# Fitting an antibody to an archaeal 4VR domain

The target is a 4-vinyl reductase (4VR) domain-containing protein from a Thermoprotei archaeon.

Target sequence: MKTWEINRAGYRVTDYWAKASGLKGGDLAIVAFEAVKEFNWISDYEIVKFDLAKPDIMFRVWDLMDCTPFRGKEKKTTSHYFRGIVSGFISKLADKRIVFIETKCIAKGDPYCEFRTERTL

The binder is an antibody Fv, which starts as: VH: EVQLVESGGNLVQPGGSLRLSCEVSGFPAFSYWISWVRQAPGQGLEWLSIIKLGGKTAYAESVKDRFTISRPDSKNTLYLQMNSLRAEDTGTYFCARSPHVKRSGMDVWGQGTTVTVSS VL: DIQMTQSPSSLSASVGDRVTITCQASQDISNELNWYQQKPGKAPKLLIYGASNLHTGVSSKFSGSGSGTHFTLTISSLQPEDIATYYCQQSYSDIYSFGGGTKVEIK

Predicted complex (target, then binder):
């Protein structure tokens, strides 16, 4: 699946959750991460920075499904699918294109995967 | 930098009301658990209330029908509404944050705001 | 509600002494026990979380142990900067509670 298709899937799911819940912004982000956790894609999460306007968003996830088979076995990050979904999700929240880089990854031996907004595109 | 700043402490009469504020910076308030803790002069710490992810709240029995914690509209300011105040509510009131991950304790505290309930 | 009993309520020790503070819970709280240090006029500061995990930036002279109902905080070598009141706190229940505190002084 190409990156734009992955981004679009995240965008559509976010629209569905917004309509179903009536929530926006940070509260909707919590619903999204709780859903991902409930589906066992991650075991837990932490949203460390959340400014949709700058933008500046940083979050962490534990035991990410994309990466757990590669824990400590890779020199590169392995979370491309998850990163694409969250990019689409956050882009819907921000009403502008948001791209993440993975600054830490369990595949590289880090204790969690960490993502942060790339500088302005 | 991560910071919490309490405000709104004042002198009030018994039976009165007061609203404390906790303004947070360096982190999004909606994504952390926030507690209120008080300390009467010369006494120990007393946990009062918490607001968790998704807005779930809990209260100590001593305040549960009189105090309300809130975080309106996912803003970076939280409130403690205190009603029916009594002399024993006198003390310094702190807000503190906890990451919910690994139940890491209250890792950052404000400096506190002082409430005096006296005639 | 879960009651937390600290002992002793106060203690006095010499510089360099090993100090042990205990905390007992009224029911099994697994390892959901945190320790805080508070100096006069200051906010509390987290030392130990989850019974035995040292918080980032805290000196390794502090250590915690225990599970279930009985917990200890140990200061390996007491120094003047360790004069403070120490509190345990359980996070097992949705309703948290603190112990009564242990005031530590230098002889």
């Amino acid at each position: 699946m190409k990156t734009w298709e992955i981004n679009r899937a995240g965008y559509r799911v976010t629209d569905y959750w917004a309509k179903a819940s009536g929530l926006k912004g940070g509260d909707l982000a919590i619903v999204a991460f709780e859903a991902v956790k409930e589906f066992n894609w991650i075991s837990d999460y932490e949203i460390v920075k959340f400014d949709l306007a700058k933008p500046d968003i940083m979050f962490r996830v534990w035991d990410l499904m994309d990466c757990t088979p590669f824990r400590g076995k890779e020199k590169k990050t392995t979370s491309h699918y998850f990163r694409g979904i969250v990019s689409g999700f956050i882009s819907k929240l921000a009403d502008k294109r948001i791209v993440f880089i993975e600054t830490k990854c369990i595949a590289k031996g880090d204790p969690y995967c960490e993502f942060r907004t790339e500088r302005t595109l | 930098e991560v910071q919490l700043v309490e405000s709104g402490g004042n002198l009030v009469q018994p039976g009165g009301s007061l609203r404390l504020s906790c303004e947070v910076s360096g982190f999004p308030a909606f994504s952390y658990w926030i507690s209120w803790v008080r300390q009467a002069p010369g006494q120990g710490l007393e946990w009062l209330s918490i607001i968790k992810l998704g807005g779930k709240t809990a209260y100590a029995e001593s305040v549960k029908d009189r105090f309300t914690i809130s975080r309106p509209d996912s803003k970076n300011t939280l409130y403690l509404q205190m009603n029916s105040l009594r002399a024993e509510d006198t003390g310094t009131y702190f807000c503190a944050r906890s990451p919910h991950v690994k139940r890491s304790g209250m890792d950052v505290w404000g400096q506190g705001t002082t409430v005096t309930v006296s005639s | 509600d879960i009651q937390m009993t600290q002992s002793p309520s106060s203690l006095s020790a010499s510089v360099g002494d090993r100090v042990t503070i205990t905390c007992q819970a009224s029911q099994d709280i697994s390892n959901e026990l945190n320790w805080y240090q508070q100096k006069p006029g200051k906010a509390p500061k987290l030392l130990i979380y989850g019974a035995s995990n040292l918080h980032t930036g805290v000196s390794s002279k502090f250590s915690g142990s225990g599970s279930g109902t009985h917990f200890t905080l140990t200061i390996s070598s007491l120094q003047p900067e360790d004069i403070a009141t120490y509190y345990c706190q359980q996070s097992y229940s949705d309703i948290y509670s603190f112990g009564g505190g242990t005031k530590v002084e230098i002889k």

The site spans a helix, from Gly26 to Glu34, and the strand residues Asp44 to Phe50. Binder residues carry H: for the heavy chain or L: for the light chain, and target residues have no prefix. Numbering is sequential along each chain. The parent is the best design so far. Every structure and binding outcome here is computed, not measured.

## CDR-H2 and the helix

How is the predicted favourability of binding affected by H:p.Leu53Gln, H:p.Gly54Leu and L:p.Ile95Pro? It goes up, and this variant becomes the parent. H:Gly54 had no lasting contact, whereas leucine lies against Asp27, Ile30 and Val31, plausibly burying greasy helix surface. H:Gln53 rests on Ile30, where the old leucine met Tyr45. L:95 stays off the target, and H:His100 loses a hydrogen bond to Asp44.

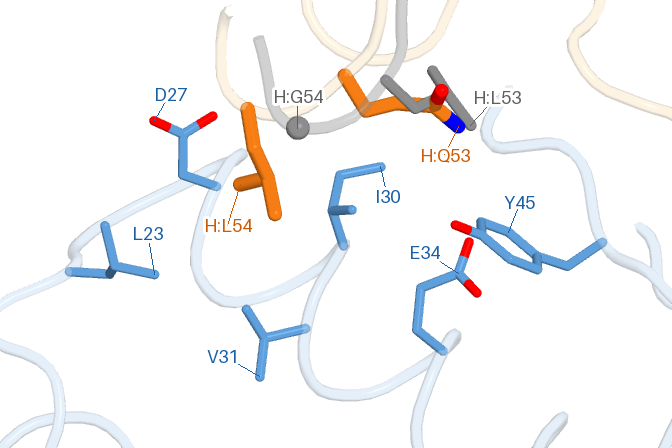
H:p.Leu53Gln and H:p.Gly54Leu near Asp27, Ile30, Val31 and Tyr45, with old side chains gray, new ones orange and target residues blue. In every panel, a dashed line is a polar contact in that particular model; the discussion ignores those that don't recur across predictions.

## CDR-H1 and CDR-H3 along the strand

Do H:p.Gly26Asp, H:p.Ser31Met, H:p.Tyr32Phe and H:p.Val101Ala strengthen or weaken the modelled complex? They weaken it greatly, leaving no reliable pose. In the parent, H:Ser31 hydrogen-bonds to the Ile47 backbone and H:Tyr32 to Glu46, and both lose their hydroxyls here. Alanine also trims a side chain that met Asp44 and Trp62, while aspartate puts a charge near Val48. Any of these could contribute.

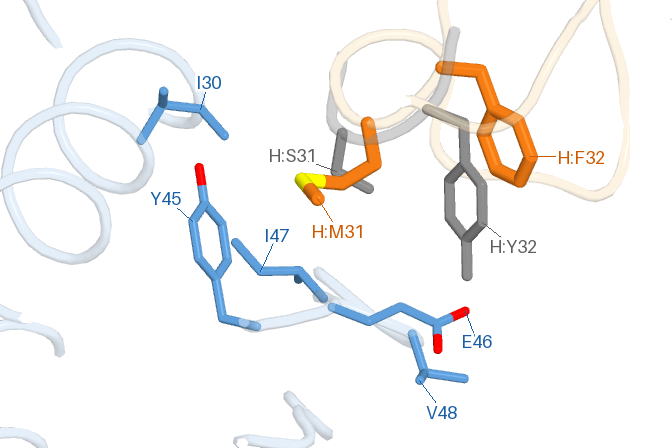
H:p.Ser31Met and H:p.Tyr32Phe beside Glu46, Ile47 and Val48.

How would H:p.Pro28Glu, H:p.Leu54Ala and H:p.Lys102Arg change the predicted interaction? They would weaken it sharply, and the binder can no longer be placed with confidence. H:Pro28 lay along Ile47 to Phe50, a largely nonpolar stretch that probably suits glutamate poorly. Alanine has too little reach to replace leucine on the helix. H:Lys102 only grazed Asp44, so its exchange seems less suspect.

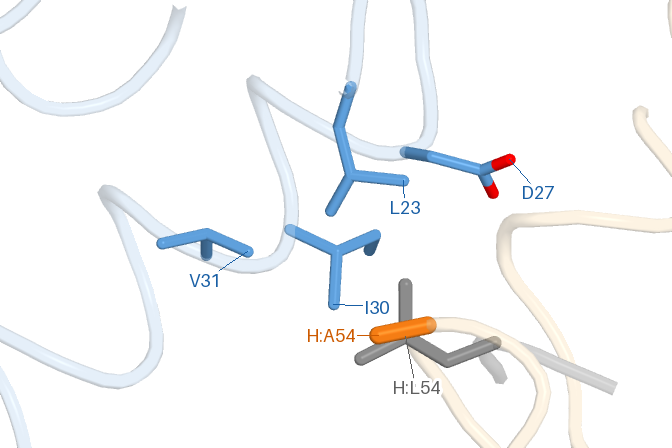
H:p.Leu54Ala facing Asp27, Ile30 and Val31.

Does a variant with H:p.Ser31Ala, H:p.Pro99Arg and L:p.Pro95Ile gain or lose predicted affinity? It gains affinity and takes over as parent, with L:95 back to isoleucine and still out of contact. H:Pro99 hardly reached Glu46, but arginine lies against it and forms a salt bridge, a likely source of the gain. H:Ala31 still touches Ile47, and H:Tyr32 now makes the backbone hydrogen bond that serine gave up. H:Pro28 slips off Lys49.

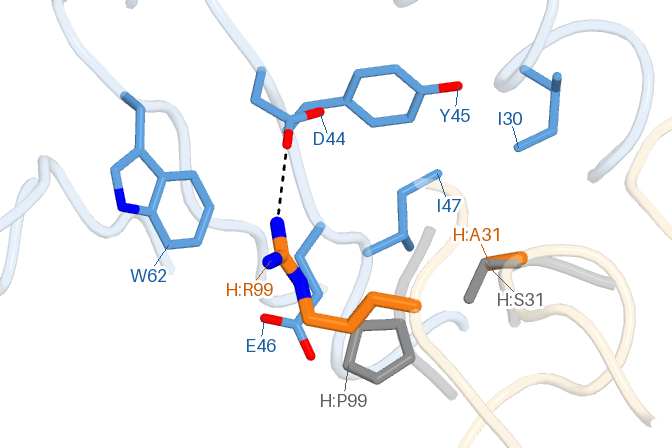
H:p.Ser31Ala and H:p.Pro99Arg near Glu46 and Ile47.

## Between helix and strand

What happens to the computed favourability of binding with H:p.Phe30His, H:p.Ala31Ile and H:p.His100Phe? It falls steeply, and no dependable pose emerges. H:Phe30 spanned Gly26, Ile30 and Phe50, a hydrophobic patch likely to suit the more polar histidine less well. Isoleucine may crowd Ile47, and phenylalanine lacks the hydrogen-bonding ability of H:His100 beside Tyr45.

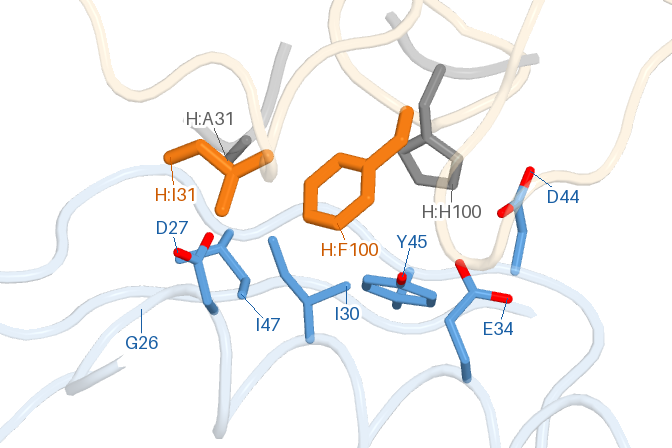
H:p.His100Phe and H:p.Ala31Ile near Asp44, Tyr45 and Ile47.

Is the predicted complex stronger or weaker with H:p.Gln53Val, H:p.Arg99Phe and H:p.His100Tyr? It is weaker, and the binder docks differently. H:Val53 meets Val13 rather than Ile30, and its backbone hydrogen-bonds to Glu38. H:Phe99 lies on Trp17, with the Glu46 salt bridge gone. H:Tyr100 leaves Tyr45 to hydrogen-bond with Trp17 and touch Val31 and Glu34. The new contacts apparently fail to repay the old.

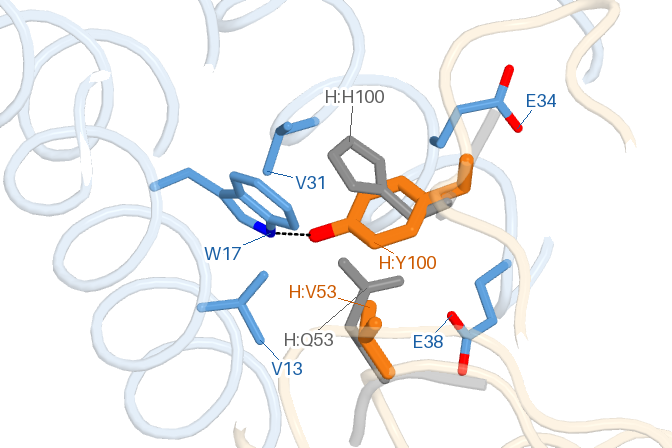
H:p.His100Tyr and H:p.Gln53Val among Val13, Trp17, Val31, Glu34 and Glu38, with the parent superposed on the variant.

What would H:p.Phe30Ile, H:p.Arg99Thr and H:p.His100Val do to the modelled interaction? They would weaken it severely, with no trustworthy placement. Isoleucine is hydrophobic but lacks the broad ring that bridged Ile30 and Phe50. Threonine cannot form a salt bridge with Glu46, and valine offers Tyr45 no ring. The three effects cannot be separated.

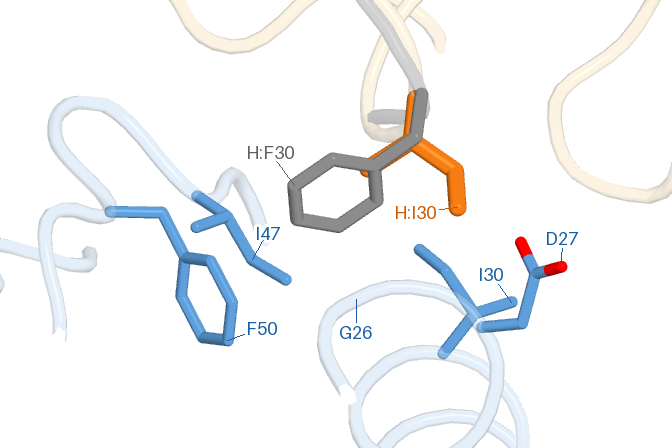
H:p.Phe30Ile near Gly26, Ile30 and Phe50, with the variant superposed on the parent.

Is predicted affinity gained or lost with H:p.Phe27Ile, H:p.Trp33Tyr, H:p.Val101Thr and L:p.Ser91His? It is gained, and all four edits pass into the new parent. The edited residues' contacts do not explain why. H:27 still only brushes Val48, H:33 and L:91 stay clear of the target, and H:101 still rests on Asp44, though threonine may suit that acid better. Nearby, H:Pro28 regains Lys49 and H:Tyr32 settles against Ile47, so the loops may be better seated.

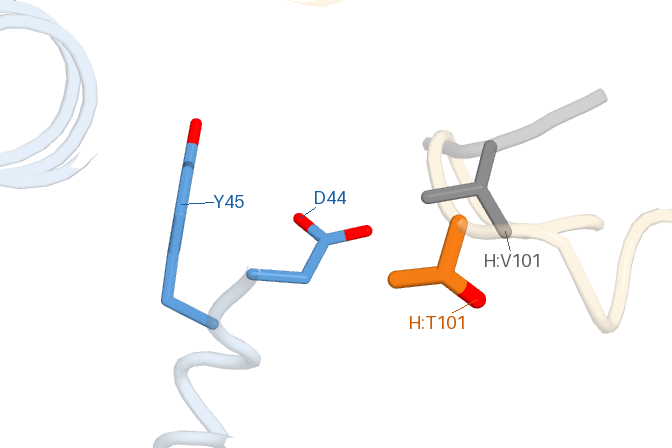
H:p.Val101Thr beside Asp44 and Tyr45.

How does the predicted favourability of binding respond to H:p.Gln53Tyr, H:p.Leu54Arg and H:p.His100Leu? It drops a long way, and the pose becomes uncertain. In this parent, H:Gln53 hydrogen-bonds to Tyr45, while H:His100 bonds to Asp44 and the Tyr45 backbone. Tyrosine may be too bulky at H:53, and leucine has no polar group to replace histidine's. Arginine could in principle pair with Asp27, but it brings charge to Ile30 and Val31.

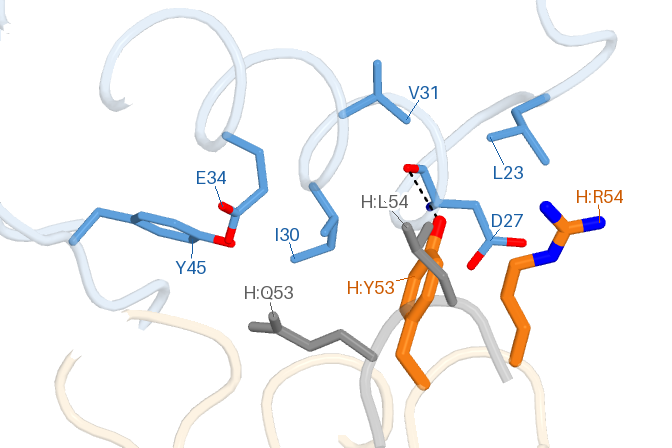
H:p.Gln53Tyr and H:p.Leu54Arg near Asp27, Ile30, Val31 and Tyr45.

Do H:p.Ala31Gly, H:p.Tyr32Leu, H:p.Leu54Ile and H:p.Thr101Ala tighten or loosen the computed complex? They loosen it greatly, and no convincing pose remains. Leucine lacks the ring and hydroxyl that H:Tyr32 presented to Glu46 and Ile47. Glycine removes a methyl from against Ile47, and alanine offers Asp44 less surface. Isoleucine keeps H:54 hydrophobic but changes its branching, with an effect unknown on its own.

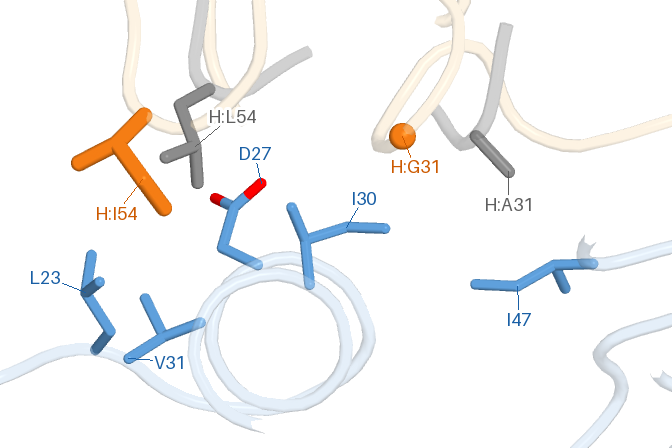
H:p.Leu54Ile and H:p.Ala31Gly near Ile30, Val31 and Ile47.

## The flanks of the site

How would H:p.Ile27Glu, H:p.Pro28Tyr and H:p.Thr101Tyr alter the predicted interaction? They would weaken it greatly. H:Glu27 lands against Asp51, where like charges should repel. H:Tyr28 keeps Lys49 and Phe50 but loses Ile47 and Val48, and H:Tyr101 leaves Asp44 to just skim Lys37. The unedited H:Tyr32 loses its hydrogen bonds to Glu46 and Ile47. A new salt bridge from H:Arg103 to Asp44 does not make up the difference.

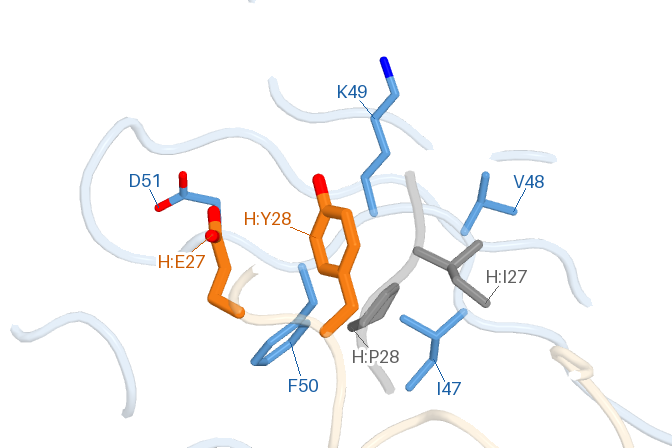
H:p.Pro28Tyr and H:p.Ile27Glu along Ile47 to Asp51.

Does the variant with H:p.Pro28Ala, H:p.Phe30Trp and H:p.Tyr32Asp gain or lose modelled affinity? It loses a great deal. Alanine only grazes Val48 where proline followed the strand, and H:Asp32 confronts Glu46 with a like charge in place of a hydrogen bond. H:Leu54 also loses Val31, and H:His100 its bond to Asp44. Tryptophan keeps phenylalanine's partners and adds Ile47, so the other two edits are the likelier causes.

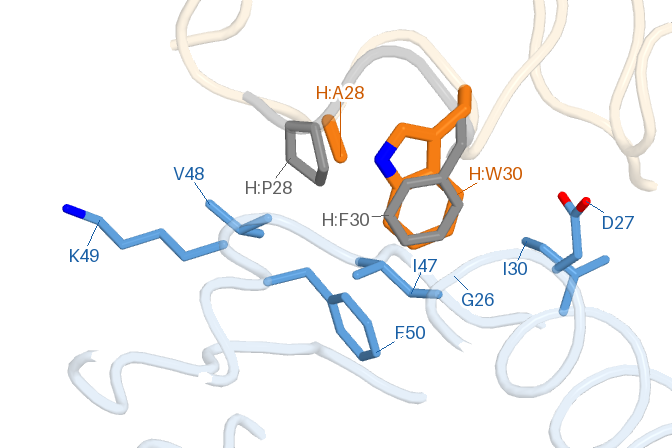
H:p.Phe30Trp and H:p.Pro28Ala near Ile30, Ile47, Val48 and Phe50.

How is the computed favourability of binding affected by H:p.Leu54Gly, H:p.Lys56Arg and H:p.Arg103Asn? It goes down sharply. Glycine gives up Asp27, Ile30 and Val31, and a new hydrogen bond from H:Gln53 to Glu34 does not compensate. Neither H:56 nor H:103 holds the target before or after. That points to the missing leucine, although indirect effects of the other edits remain possible.

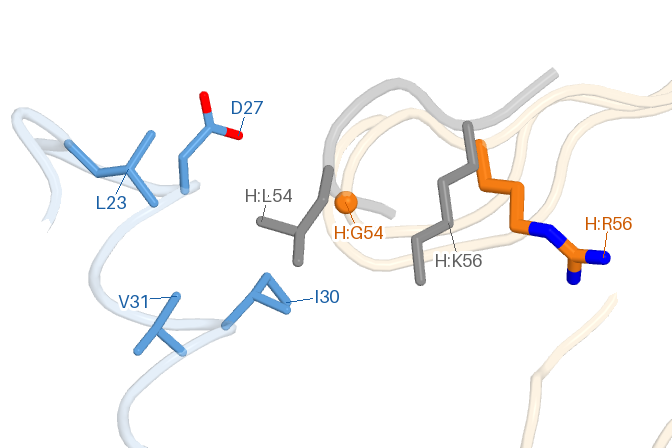
H:p.Leu54Gly and H:p.Lys56Arg near Asp27, Ile30 and Val31.

Do H:p.Pro28Ser, H:p.Leu54Ile, H:p.His100Lys and H:p.Lys102Glu strengthen or weaken the predicted complex? They weaken it drastically, and the binder has no reliable position. Serine lacks proline's rigid, nonpolar ring, and isoleucine again reshapes the helix contact. Lysine could attract Asp44 but may not reproduce histidine's fit against Tyr45. Glutamate at H:102 would put a negative charge near Asp44.

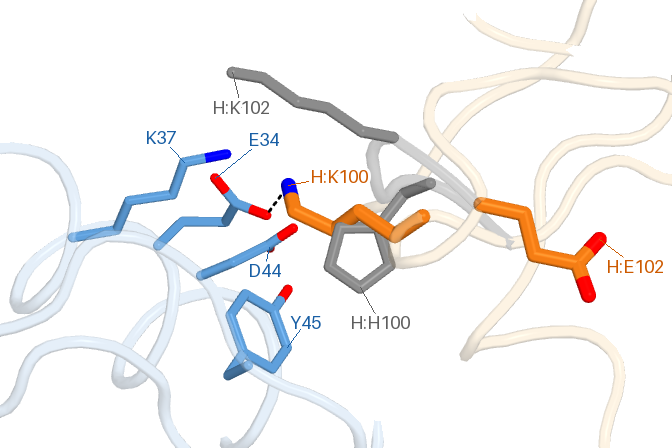
H:p.His100Lys and H:p.Lys102Glu near Lys37, Asp44 and Tyr45.

How would H:p.Tyr32Arg, H:p.Arg99Phe and H:p.Thr101Ile change the modelled interaction? They would weaken it greatly. H:Arg32 forms a salt bridge with Glu46 and keeps the bond to the Ile47 backbone, but tyrosine's close packing is gone. H:Phe99 scarcely reaches Glu46, H:Ile101 moves from Asp44 to Tyr45, and H:Pro28 loses Val48 and Lys49. A salt bridge alone seems insufficient when the surrounding fit loosens.

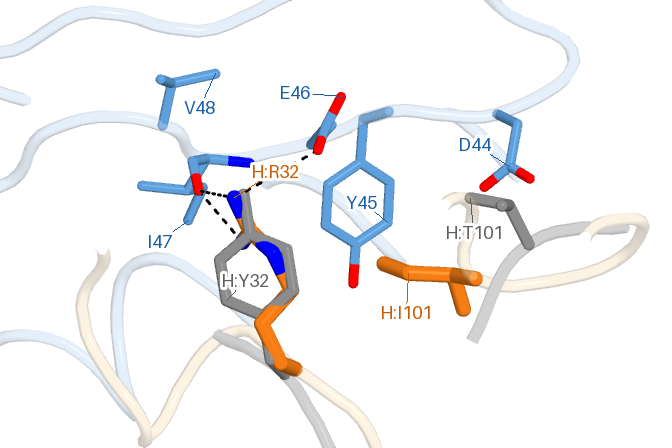
H:p.Tyr32Arg and H:p.Thr101Ile along Asp44 to Val48.

## The whole interface

The best design is the variant that introduced H:p.Phe27Ile, H:p.Trp33Tyr, H:p.Val101Thr and L:p.Ser91His. It inherits H:p.Ser31Ala, H:p.Leu53Gln, H:p.Gly54Leu and H:p.Pro99Arg. It is predicted to bind far better than the starting design, with a confidently modelled interface.

Its sequence is: VH: EVQLVESGGNLVQPGGSLRLSCEVSGIPAFAYYISWVRQAPGQGLEWLSIIKQLGKTAYAESVKDRFTISRPDSKNTLYLQMNSLRAEDTGTYFCARSRHTKRSGMDVWGQGTTVTVSS VL: DIQMTQSPSSLSASVGDRVTITCQASQDISNELNWYQQKPGKAPKLLIYGASNLHTGVSSKFSGSGSGTHFTLTISSLQPEDIATYYCQQHYSDIYSFGGGTKVEIK

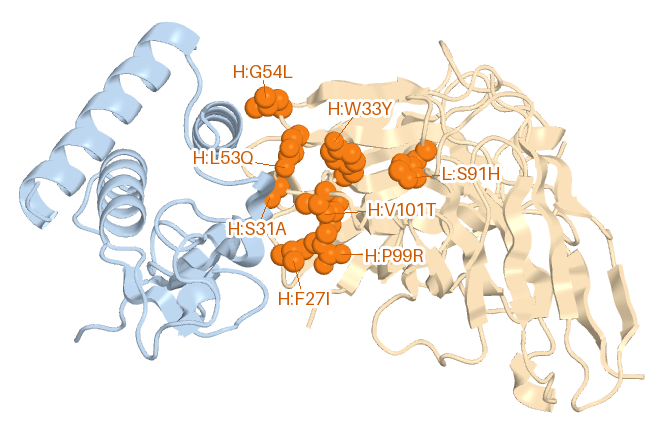
The final complex, with the target pale blue, the binder pale orange and side chains that differ from the start as orange spheres.

The predictions favor a heavy chain that grips helix and strand together, though grouped edits make each position's share an inference. Toward the nonpolar surfaces, they favor leucine at H:54 on Ile30 and Val31, a large aromatic at H:30 between Ile30 and Phe50, proline at H:28 along Ile47 to Phe50, and a small side chain at H:31 against Ile47.

The polar part of the strand calls for well-placed partners: tyrosine at H:32 and arginine at H:99 for Glu46, histidine at H:100 for Asp44 and Tyr45, and glutamine at H:53 for Tyr45, with compact threonine at H:101 beside Asp44.

The predictions argue against placing acids near Glu46 or Asp51, shrinking H:54, and replacing H:Pro28, H:Tyr32 or H:His100. Extra bulk or a new salt bridge appears to be worth little if it costs the close fit along the strand.